Designing a nanobody against a histidine loop of phosphoglycerate mutase

A histidine sits in a surface loop of phosphoglycerate mutase from Legionellaceae, close to a leucine, a proline and a cysteine. This loop and its surroundings form the site for a 121-residue nanobody, the binder. All structures and binding effects here are computed estimates, and none has been measured.

Target sequence: MTRSIFKMPRIVFIRHAESVWNVSGQVQGSLSHPCITLSEKGVASVQPMLAALPKPQVLITSPLIRCKQTAEAWFGVPFDRIQIPTKVEPAMAEIKAGTYEGLYIKDLKDDPLWRVWMKHPATFPGFPEGEDLHAFSHRILRGAGEICAAYPHPNQTVCVFTHGVVMRVLKCFLANQDISQLWAHKVDNLEQIPLSEEQILKFQHFHQPKEVDIGLR

Starting binder sequence: QVQLQESGGGLEQPGGSLRLSCATSGVILSIYDPGWYRQAPGKQRELVATFILRRKIQYADFVEGRFTISRDNAKNTVYLQMNGLRPEDTAVYYCHAFKYDDRTGEYTEYWGQGTQVTVSS

Folding the sequences together gives this model.
């Protein structure tokens, strides 16, 4: 199969590299701070793990620092020195875990709310001061649809740096599953979801409430 | 208009104590996460301690319980109590204020001028 015709995915979603809070086992959520960096192993892993993926013509990243740092490690320059068009996309930020952000997962094994999150996500009521999972899922799917619609040209390659729960929602949608299957999908650091053209169309057709739909025509 | 001014550095003996202060502009502590970083000669600037979301505190591993960050909102001041000082704590200590805007992905941060801490060997 030649790379010039059918090989290069037009849109690829990528989970950020290992962070120091992945190592310590702390809940990150939407928390972003300069002290929550990629681990040394995380930085070193970016280029070899993404070696087969050509640099994109457009870079999109979650606003969270760990995603920007993953892009920096891949391009080998500070984020503001990356020479391709870049966009920060708030829709691709990780789920807000509210008051659970910063807590150690090892201390949560007997926590009733954490158990619902891990075992019964479809009925999960949300973390205090956190984001509702169904609203989060809608935010992600709408954002992915907007990205897919904004870059329709087959020769304009796009990479999107994002997060683990985000990519689990994407995997559920692509598999025609509801969020009860969230944890059935494993998403490792630096895992890639390359989209086929059929999958790009599937995201583009994700329905949102619109005034046009009021008429049902 | 945003100002951060450190004080309280100086020369100390191993095992001794210092208390660093950072006077901040009036609104900094209501909006930003204050913290302390340090830079030893020939080394990169590194975290010492910081507030996250103005409520949670993160310490660097090397602190090992010896330092405590605190704040007094009425005085617009952030503190670093340093106990059990060691020669490797010798560095310039910088006050830092950080705010993240999740709508734009922009970070706003301010740095003080630094205060020298020297621990004799």

Residues are numbered sequentially along each chain, without an antibody numbering scheme. At the start, the binder's CDR2 loop meets the target's Trp21, Leu31, His33 and Cys35, while CDR3 reaches from Ser32 and Pro34 across to Pro63, Leu64 and Ile65. Each candidate carries mutations in the binder and is compared with the template, the best design so far.

Does L53I+T104D do anything to binding at all?

Result: Not really, it is predicted to be neutral. In CDR2, isoleucine rests against the target's Leu31 just as leucine does. CDR3 position 104 only grazes the target's Val88, with or without a charge. The binder's Tyr107 loses contact with the target's Ile65 at no evident net cost, and the template stays.

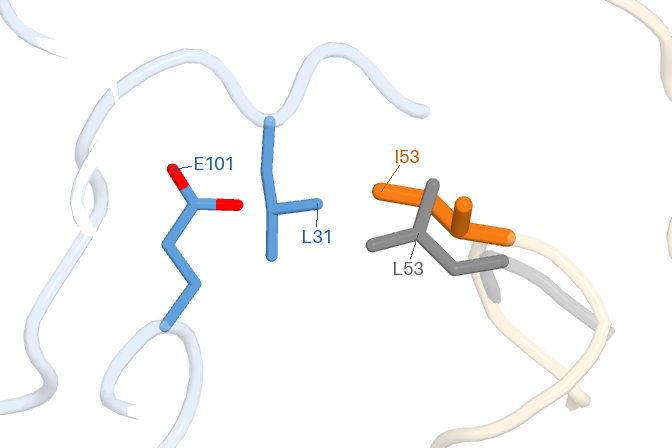
L53I near the target's Leu31 and Glu101, with the old side chain gray, the new one orange and target residues blue. The close-ups each come from a single predicted structure, whose polar contacts are dashed; a bond that most other predictions lack is treated as absent in the text.

Would you expect I52G to loosen the binder's hold?

Result: Yes, the predicted hold is far looser. Ile52 of CDR2 nestles among the target's Trp21, Leu31, His33 and Cys35, and with glycine the binder cannot be placed reliably. Removing the side chain probably empties a largely nonpolar patch and makes the loop more flexible.

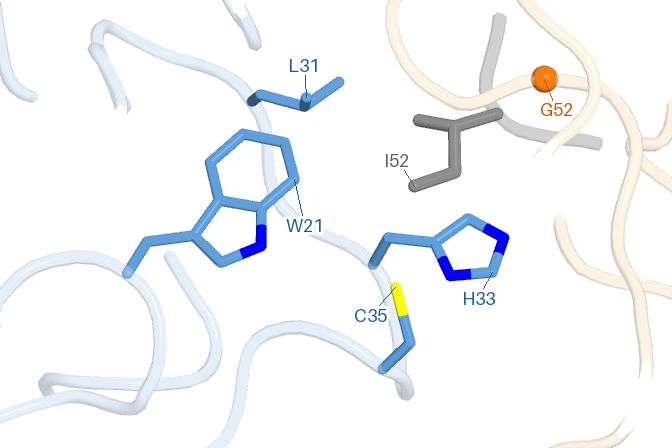
I52G with the target's Trp21, Leu31, His33 and Cys35.

Does F51Y+D102Q damage binding?

Result: It doesn't; predicted binding is stable. Either ring at CDR2 position 51 only brushes the target's His33. In CDR3, Asp102 gives up a salt bridge to the target's Lys96, and glutamine merely skims the target's Ser30. The bridge seems dispensable, perhaps because water competes for such charges. The template is unchanged.

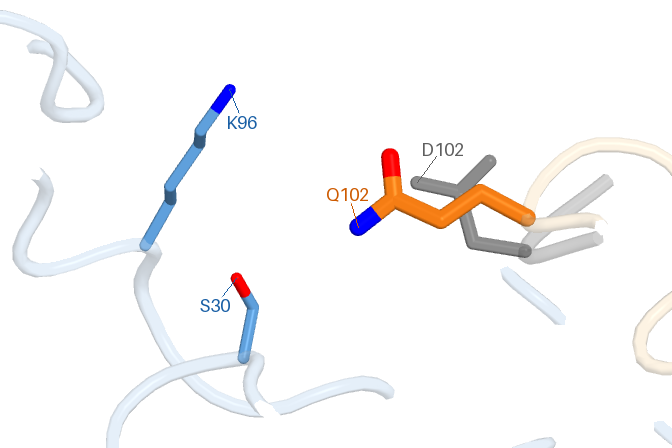
D102Q with the target's Ser30 and Lys96.

What happens to binding in the L53N+Y100Q candidate?

Result: It is predicted to go up, and this becomes the template. Asn53 keeps leucine's contact with the target's Leu31. In CDR3, Tyr100 lies against the target's Ser32, Pro63 and Leu64 and hydrogen-bonds to the backbone of the last two. Gln100 keeps the Pro63 bond and forms one with Ser32, while the binder's Ile52 gains contact with the target's Ile36. A flexible amide may suit these polar groups better than a ring, but the two mutations share the credit.

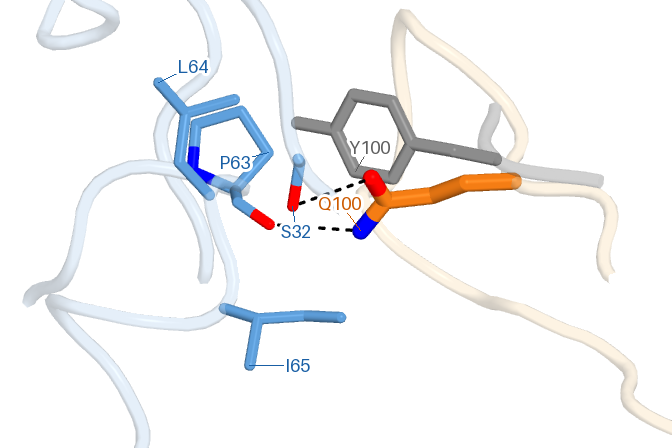
Y100Q with the target's Ser32, Pro63, Leu64 and Ile65.

Does F51W+F98W compromise binding relative to the template?

Result: No, it is predicted to match the template, which stays. Position 51 still hardly reaches the target's His33. Phe98 in CDR3 covers the target's Ser32, His33, Pro34 and Ile65; tryptophan covers the last three and hydrogen-bonds to the Ser32 backbone. The larger rings are accommodated without evident gain.

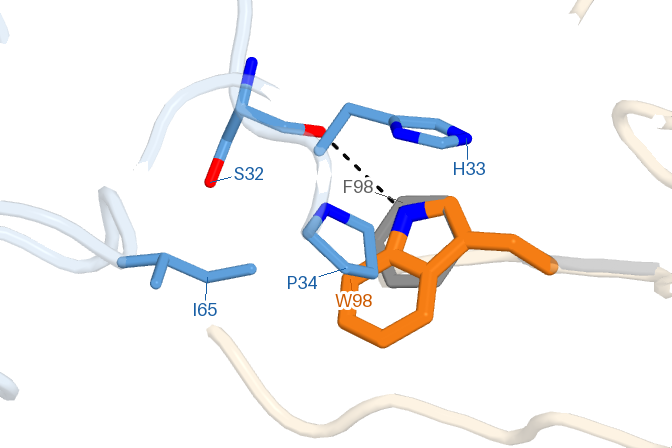
F98W with the target's Ser32, His33, Pro34 and Ile65.

With H96Y, is binding tightened or loosened?

Result: Loosened, by the look of the prediction. His96, at the base of CDR3, only grazes the target's His33 and Pro34, whereas tyrosine presses against His33 and hydrogen-bonds to it. The binder's Tyr37 and Phe51 also gain hydrogen bonds to that loop. However, its Gln100 loses the bond to the target's Ser32, and its Ile52 and Gln58 leave the target's Ile36 and Trp21, respectively. The new bonds may come at the expense of the wider fit.

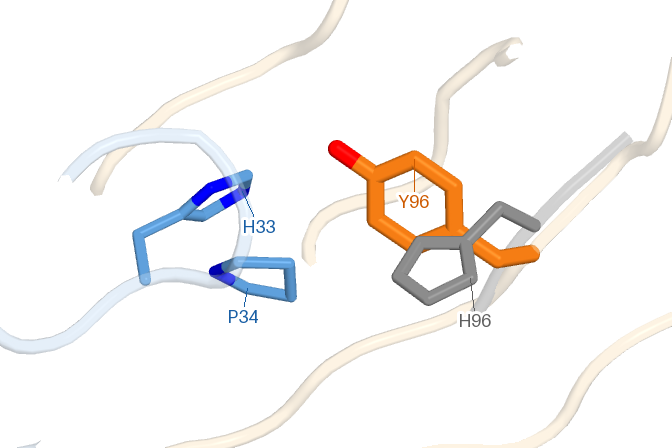
H96Y with the target's His33 and Pro34.

Does T50R+D102E make any difference to binding?

Result: Yes, it is predicted to weaken it greatly. Thr50 in CDR2 touches and hydrogen-bonds to the target's His33, while Asp102 just skims the target's Pro63. The candidate has no dependable binding geometry. A long, charged arginine crowding His33 is a plausible cause, though the glutamate cannot be cleared.

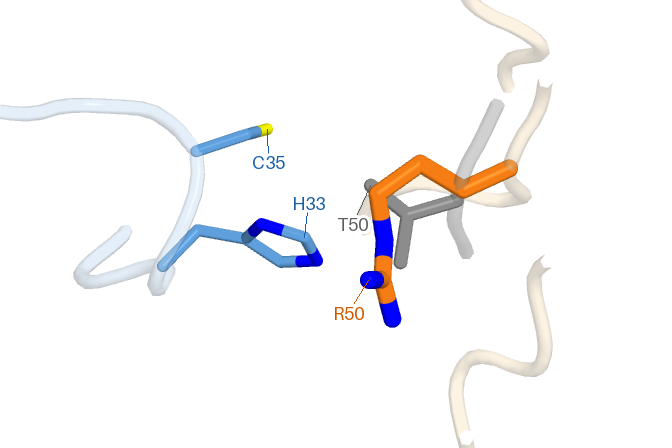
T50R with the target's His33 and Cys35.

Would you expect F98R to loosen the hold?

Result: Yes, the modelled hold loosens sharply. The binder's Phe98 lies over the target's Ser32, His33, Pro34 and Ile65, and with arginine no convincing complex emerges. Since bulky tryptophan is tolerated here, a charge against this largely nonpolar surface is a likelier problem than size.

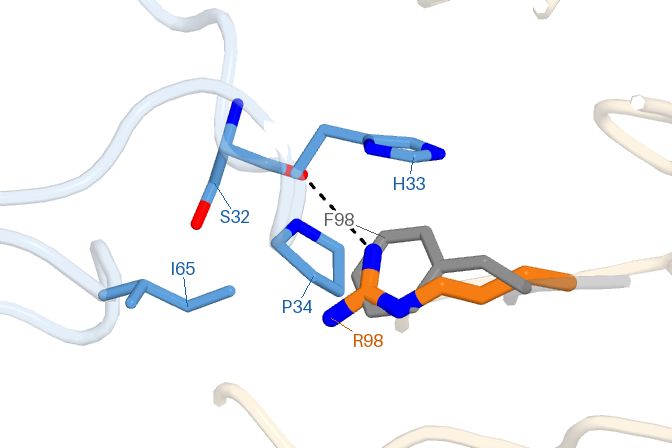
F98R with the target's Ser32, His33, Pro34 and Ile65.

Does K56I harm binding?

Result: It doesn't; predicted binding improves, and the mutation joins the template. Lys56 in CDR2 touches the target's Thr99 and hydrogen-bonds to the backbone of Thr99 and Glu101. Isoleucine instead leans against the target's Leu31 and Glu101. A compact nonpolar side chain may gain more by burial than a flexible lysine gains from bonds that water could also supply.

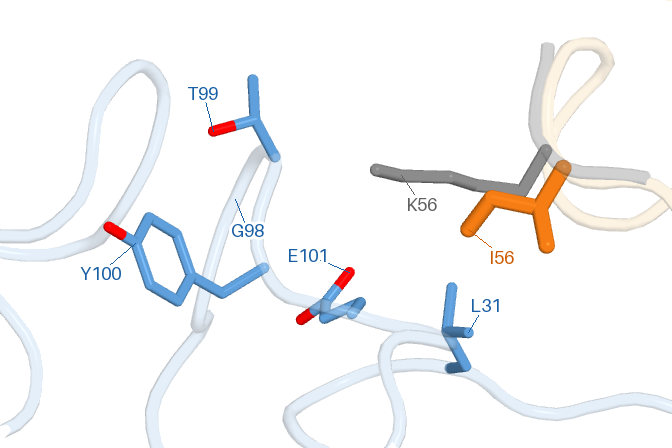
K56I with the target's Leu31, Gly98, Thr99, Tyr100 and Glu101.

What happens to binding in the I52L candidate?

Result: It is expected to stay put, and Ile52 is kept. Leucine retains the target's Trp21, Leu31 and His33 but lets go of Cys35 and Ile36, and the binder's own Asp33 loses contact with His33. Taken with the glycine candidate, this suggests that nonpolar bulk matters more than exact branching.

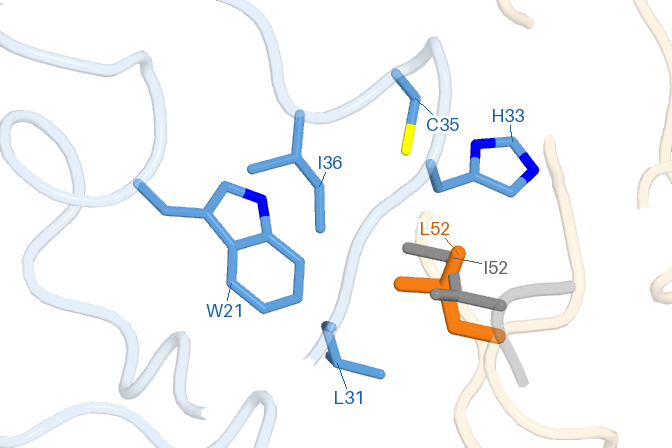
I52L with the target's Trp21, Leu31, His33, Cys35 and Ile36.

Does R55F+Y107F compromise binding relative to the template?

Result: Yes, it is predicted to. Arg55 in CDR2 hydrogen-bonds to the backbone of the target's Gly98, and Tyr107 in CDR3 rests on the target's Ile65. Neither phenylalanine keeps a lasting contact, and the binder's Asp33 leaves the target's His33. Both mutations remove hydrogen-bonding groups, and either could be responsible.

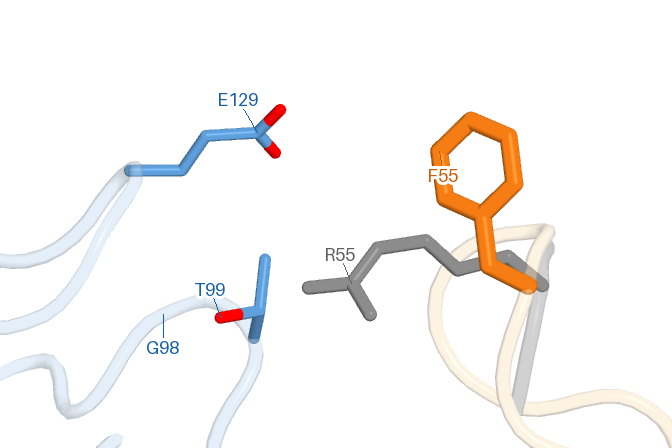
R55F with the target's Gly98, Thr99 and Glu129.

With F51L, is binding tightened or loosened?

Result: Seemingly neither, in the prediction. Leucine, like phenylalanine, makes only glancing contact with the target's His33, so the ring appears to add little to the interface. The template stays.

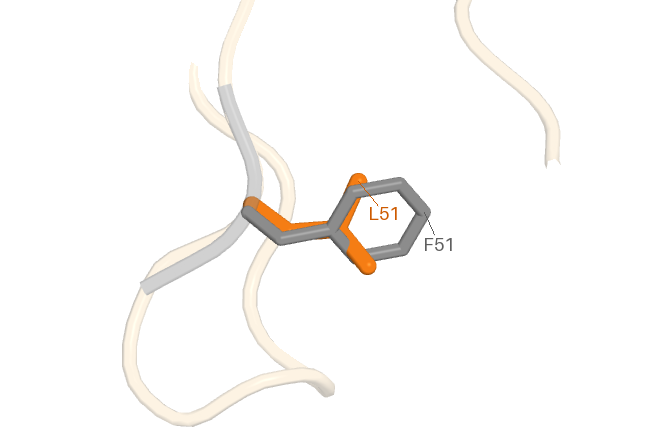
F51L, with no target residue close enough to draw.

Does F51Y alone do anything to binding?

Result: Not really, the computed effect is neutral and the template stays. The added hydroxyl finds no target partner, and contact with the target's His33 remains marginal.

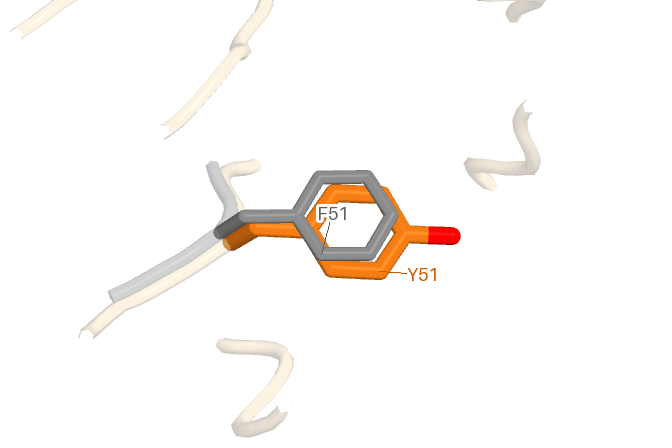
F51Y, with no target residue near enough to show.

Would you expect N53L+Q100Y to loosen the hold?

Result: Yes, it is predicted to loosen greatly. These mutations restore the starting residues. Leu53 still touches the target's Leu31, but Tyr100 lies against the target's Ser32 and Leu64 without glutamine's hydrogen bonds to Ser32 and Pro63. The binder's Arg55 gains contacts with the target's Thr99 and Glu101, yet its Thr50 loses the bond to the target's His33, its Asp33 leaves His33, and its Ile56 leaves Leu31. This supports the two amides as a pair without separating them.

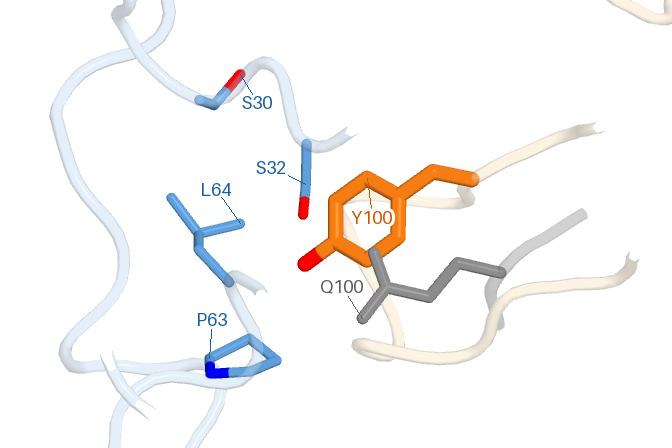
Q100Y with the target's Ser30, Ser32, Pro63 and Leu64.

Does N53M+E106M damage binding?

Result: It does; predicted binding suffers. Met53 touches the target's Leu31 as asparagine does, and CDR3 position 106 only brushes the target's Lys68 either way. The contacts don't explain the decline, although losing a negative charge near that lysine could contribute.

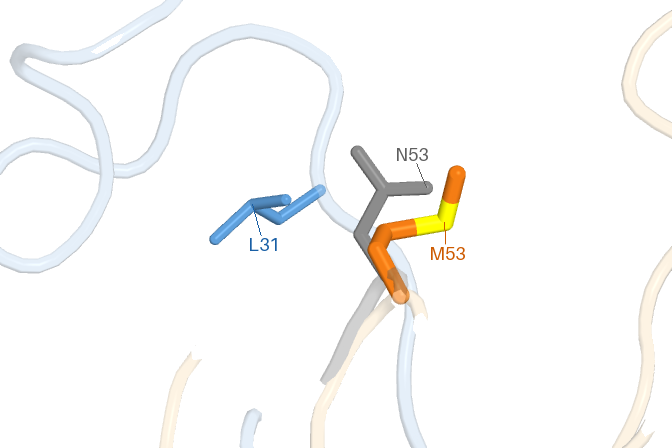
N53M with the target's Leu31.

What happens to binding in the F98V candidate?

Result: It is predicted to rise, and this becomes the template. Valine keeps the target's His33 and Pro34 but gives up Ser32 and Ile65, and the binder settles into a different position. Its Thr50 loses its close contact and hydrogen bond with His33, and its Ile52 leaves the target's Cys35. In exchange, its Asn53 hydrogen-bonds to the backbone of the target's Gly98 and Glu101, and its Arg54 forms a salt bridge with the target's Glu129. A smaller nonpolar side chain in CDR3 apparently lets CDR2 reach new partners.

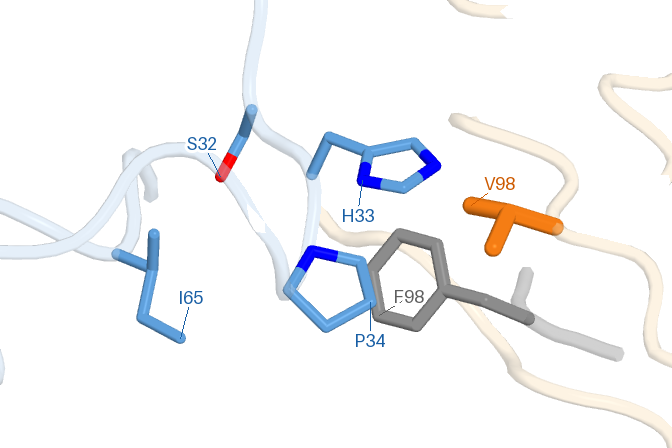
F98V with the target's Ser32, His33, Pro34 and Ile65.

Does T50D+R55T compromise binding relative to the template?

Result: Yes, severely, according to the prediction. Position 50 only grazes the target's His33 and Cys35 with either residue. Arg55 lies along the target's Thr99 and hydrogen-bonds to its backbone, while the shorter threonine makes no consistent contact. Lost reach, a poorly accommodated aspartate, or both may be to blame.

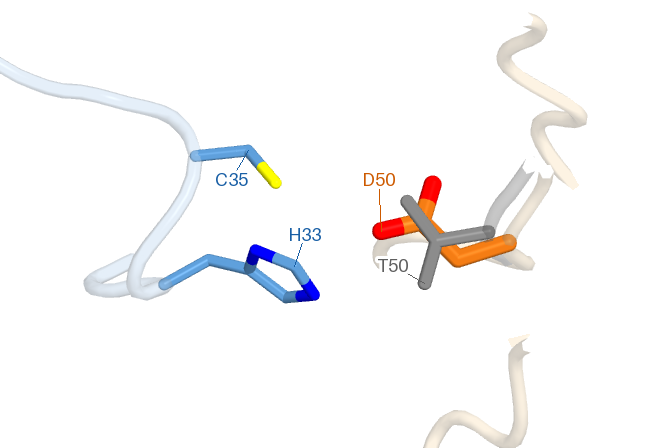
T50D with the target's His33 and Cys35.

With H96R+D102F, is binding tightened or loosened?

Result: Much loosened, by the look of the prediction. The binder's His96 and Asp102 only skim the target's Pro34 and Lys96, respectively. Arg96 presses on Pro34, Phe102 meets the target's Pro63, Leu64 and Ala93, and the binder moves. Its Ile52 regains the target's Cys35 and its Ile56 regains Leu31 and Glu101, but the Asn53 backbone bonds and the Arg54 salt bridge disappear. The added packing seems a poor trade for those polar links.

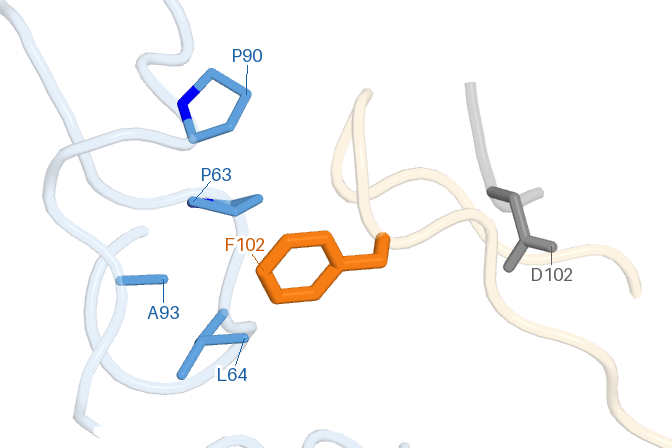
D102F with the target's Pro63, Leu64, Pro90 and Ala93, the old binder overlaid on the new pose.

The best design overall carries L53N+K56I+F98V+Y100Q. It is predicted to bind far better than the starting design, and its interface is modelled with confidence.

Final binder sequence: QVQLQESGGGLEQPGGSLRLSCATSGVILSIYDPGWYRQAPGKQRELVATFINRRIIQYADFVEGRFTISRDNAKNTVYLQMNGLRPEDTAVYYCHAVKQDDRTGEYTEYWGQGTQVTVSS

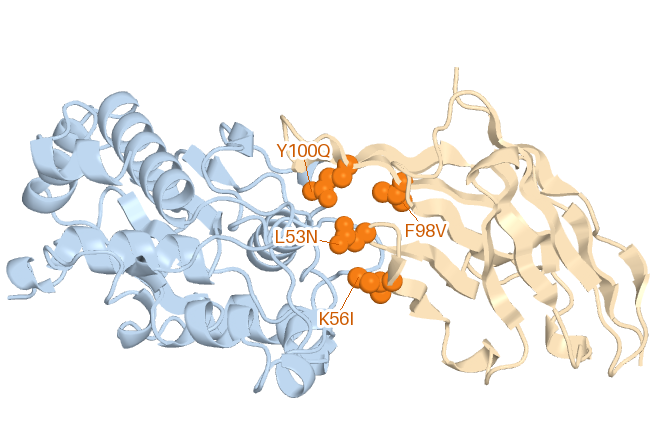
The whole final complex, with the target pale blue, the binder pale orange and side chains that differ from the start as orange spheres.

What does this target want from a binder? Around its His33 loop, the predictions favor nonpolar side chains: isoleucine or leucine at binder position 52, against Trp21 and His33, and a small valine at 98, against His33 and Pro34. In the final model, the binder's Leu47 also covers the target's Cys35, and its Tyr107 spans Ser32, His33, Pro34 and Ile65. Isoleucine is preferred to lysine at binder position 56, ending up against the target's Gly102.

Around these contacts, the predictions favor polar groups that reach the target's backbone. The binder's Asn53 bonds to Gly98 and Glu101, its Arg55 to Thr99, and its Gln100 to Ser30 and Ser32. Its Arg54 and Glu106 form salt bridges with the target's Glu129 and Lys68, though neither is tested alone. Binder position 51 tolerates all the aromatic and nonpolar residues tried.

The predictions disfavor glycine at binder position 52, arginine at 98 and tyrosine at 96. Charges at 50, arginine at 96, phenylalanine at 102 and replacements of Arg55 also call for caution, although each appears only in paired mutations. An added contact is best judged by what it displaces elsewhere in the interface.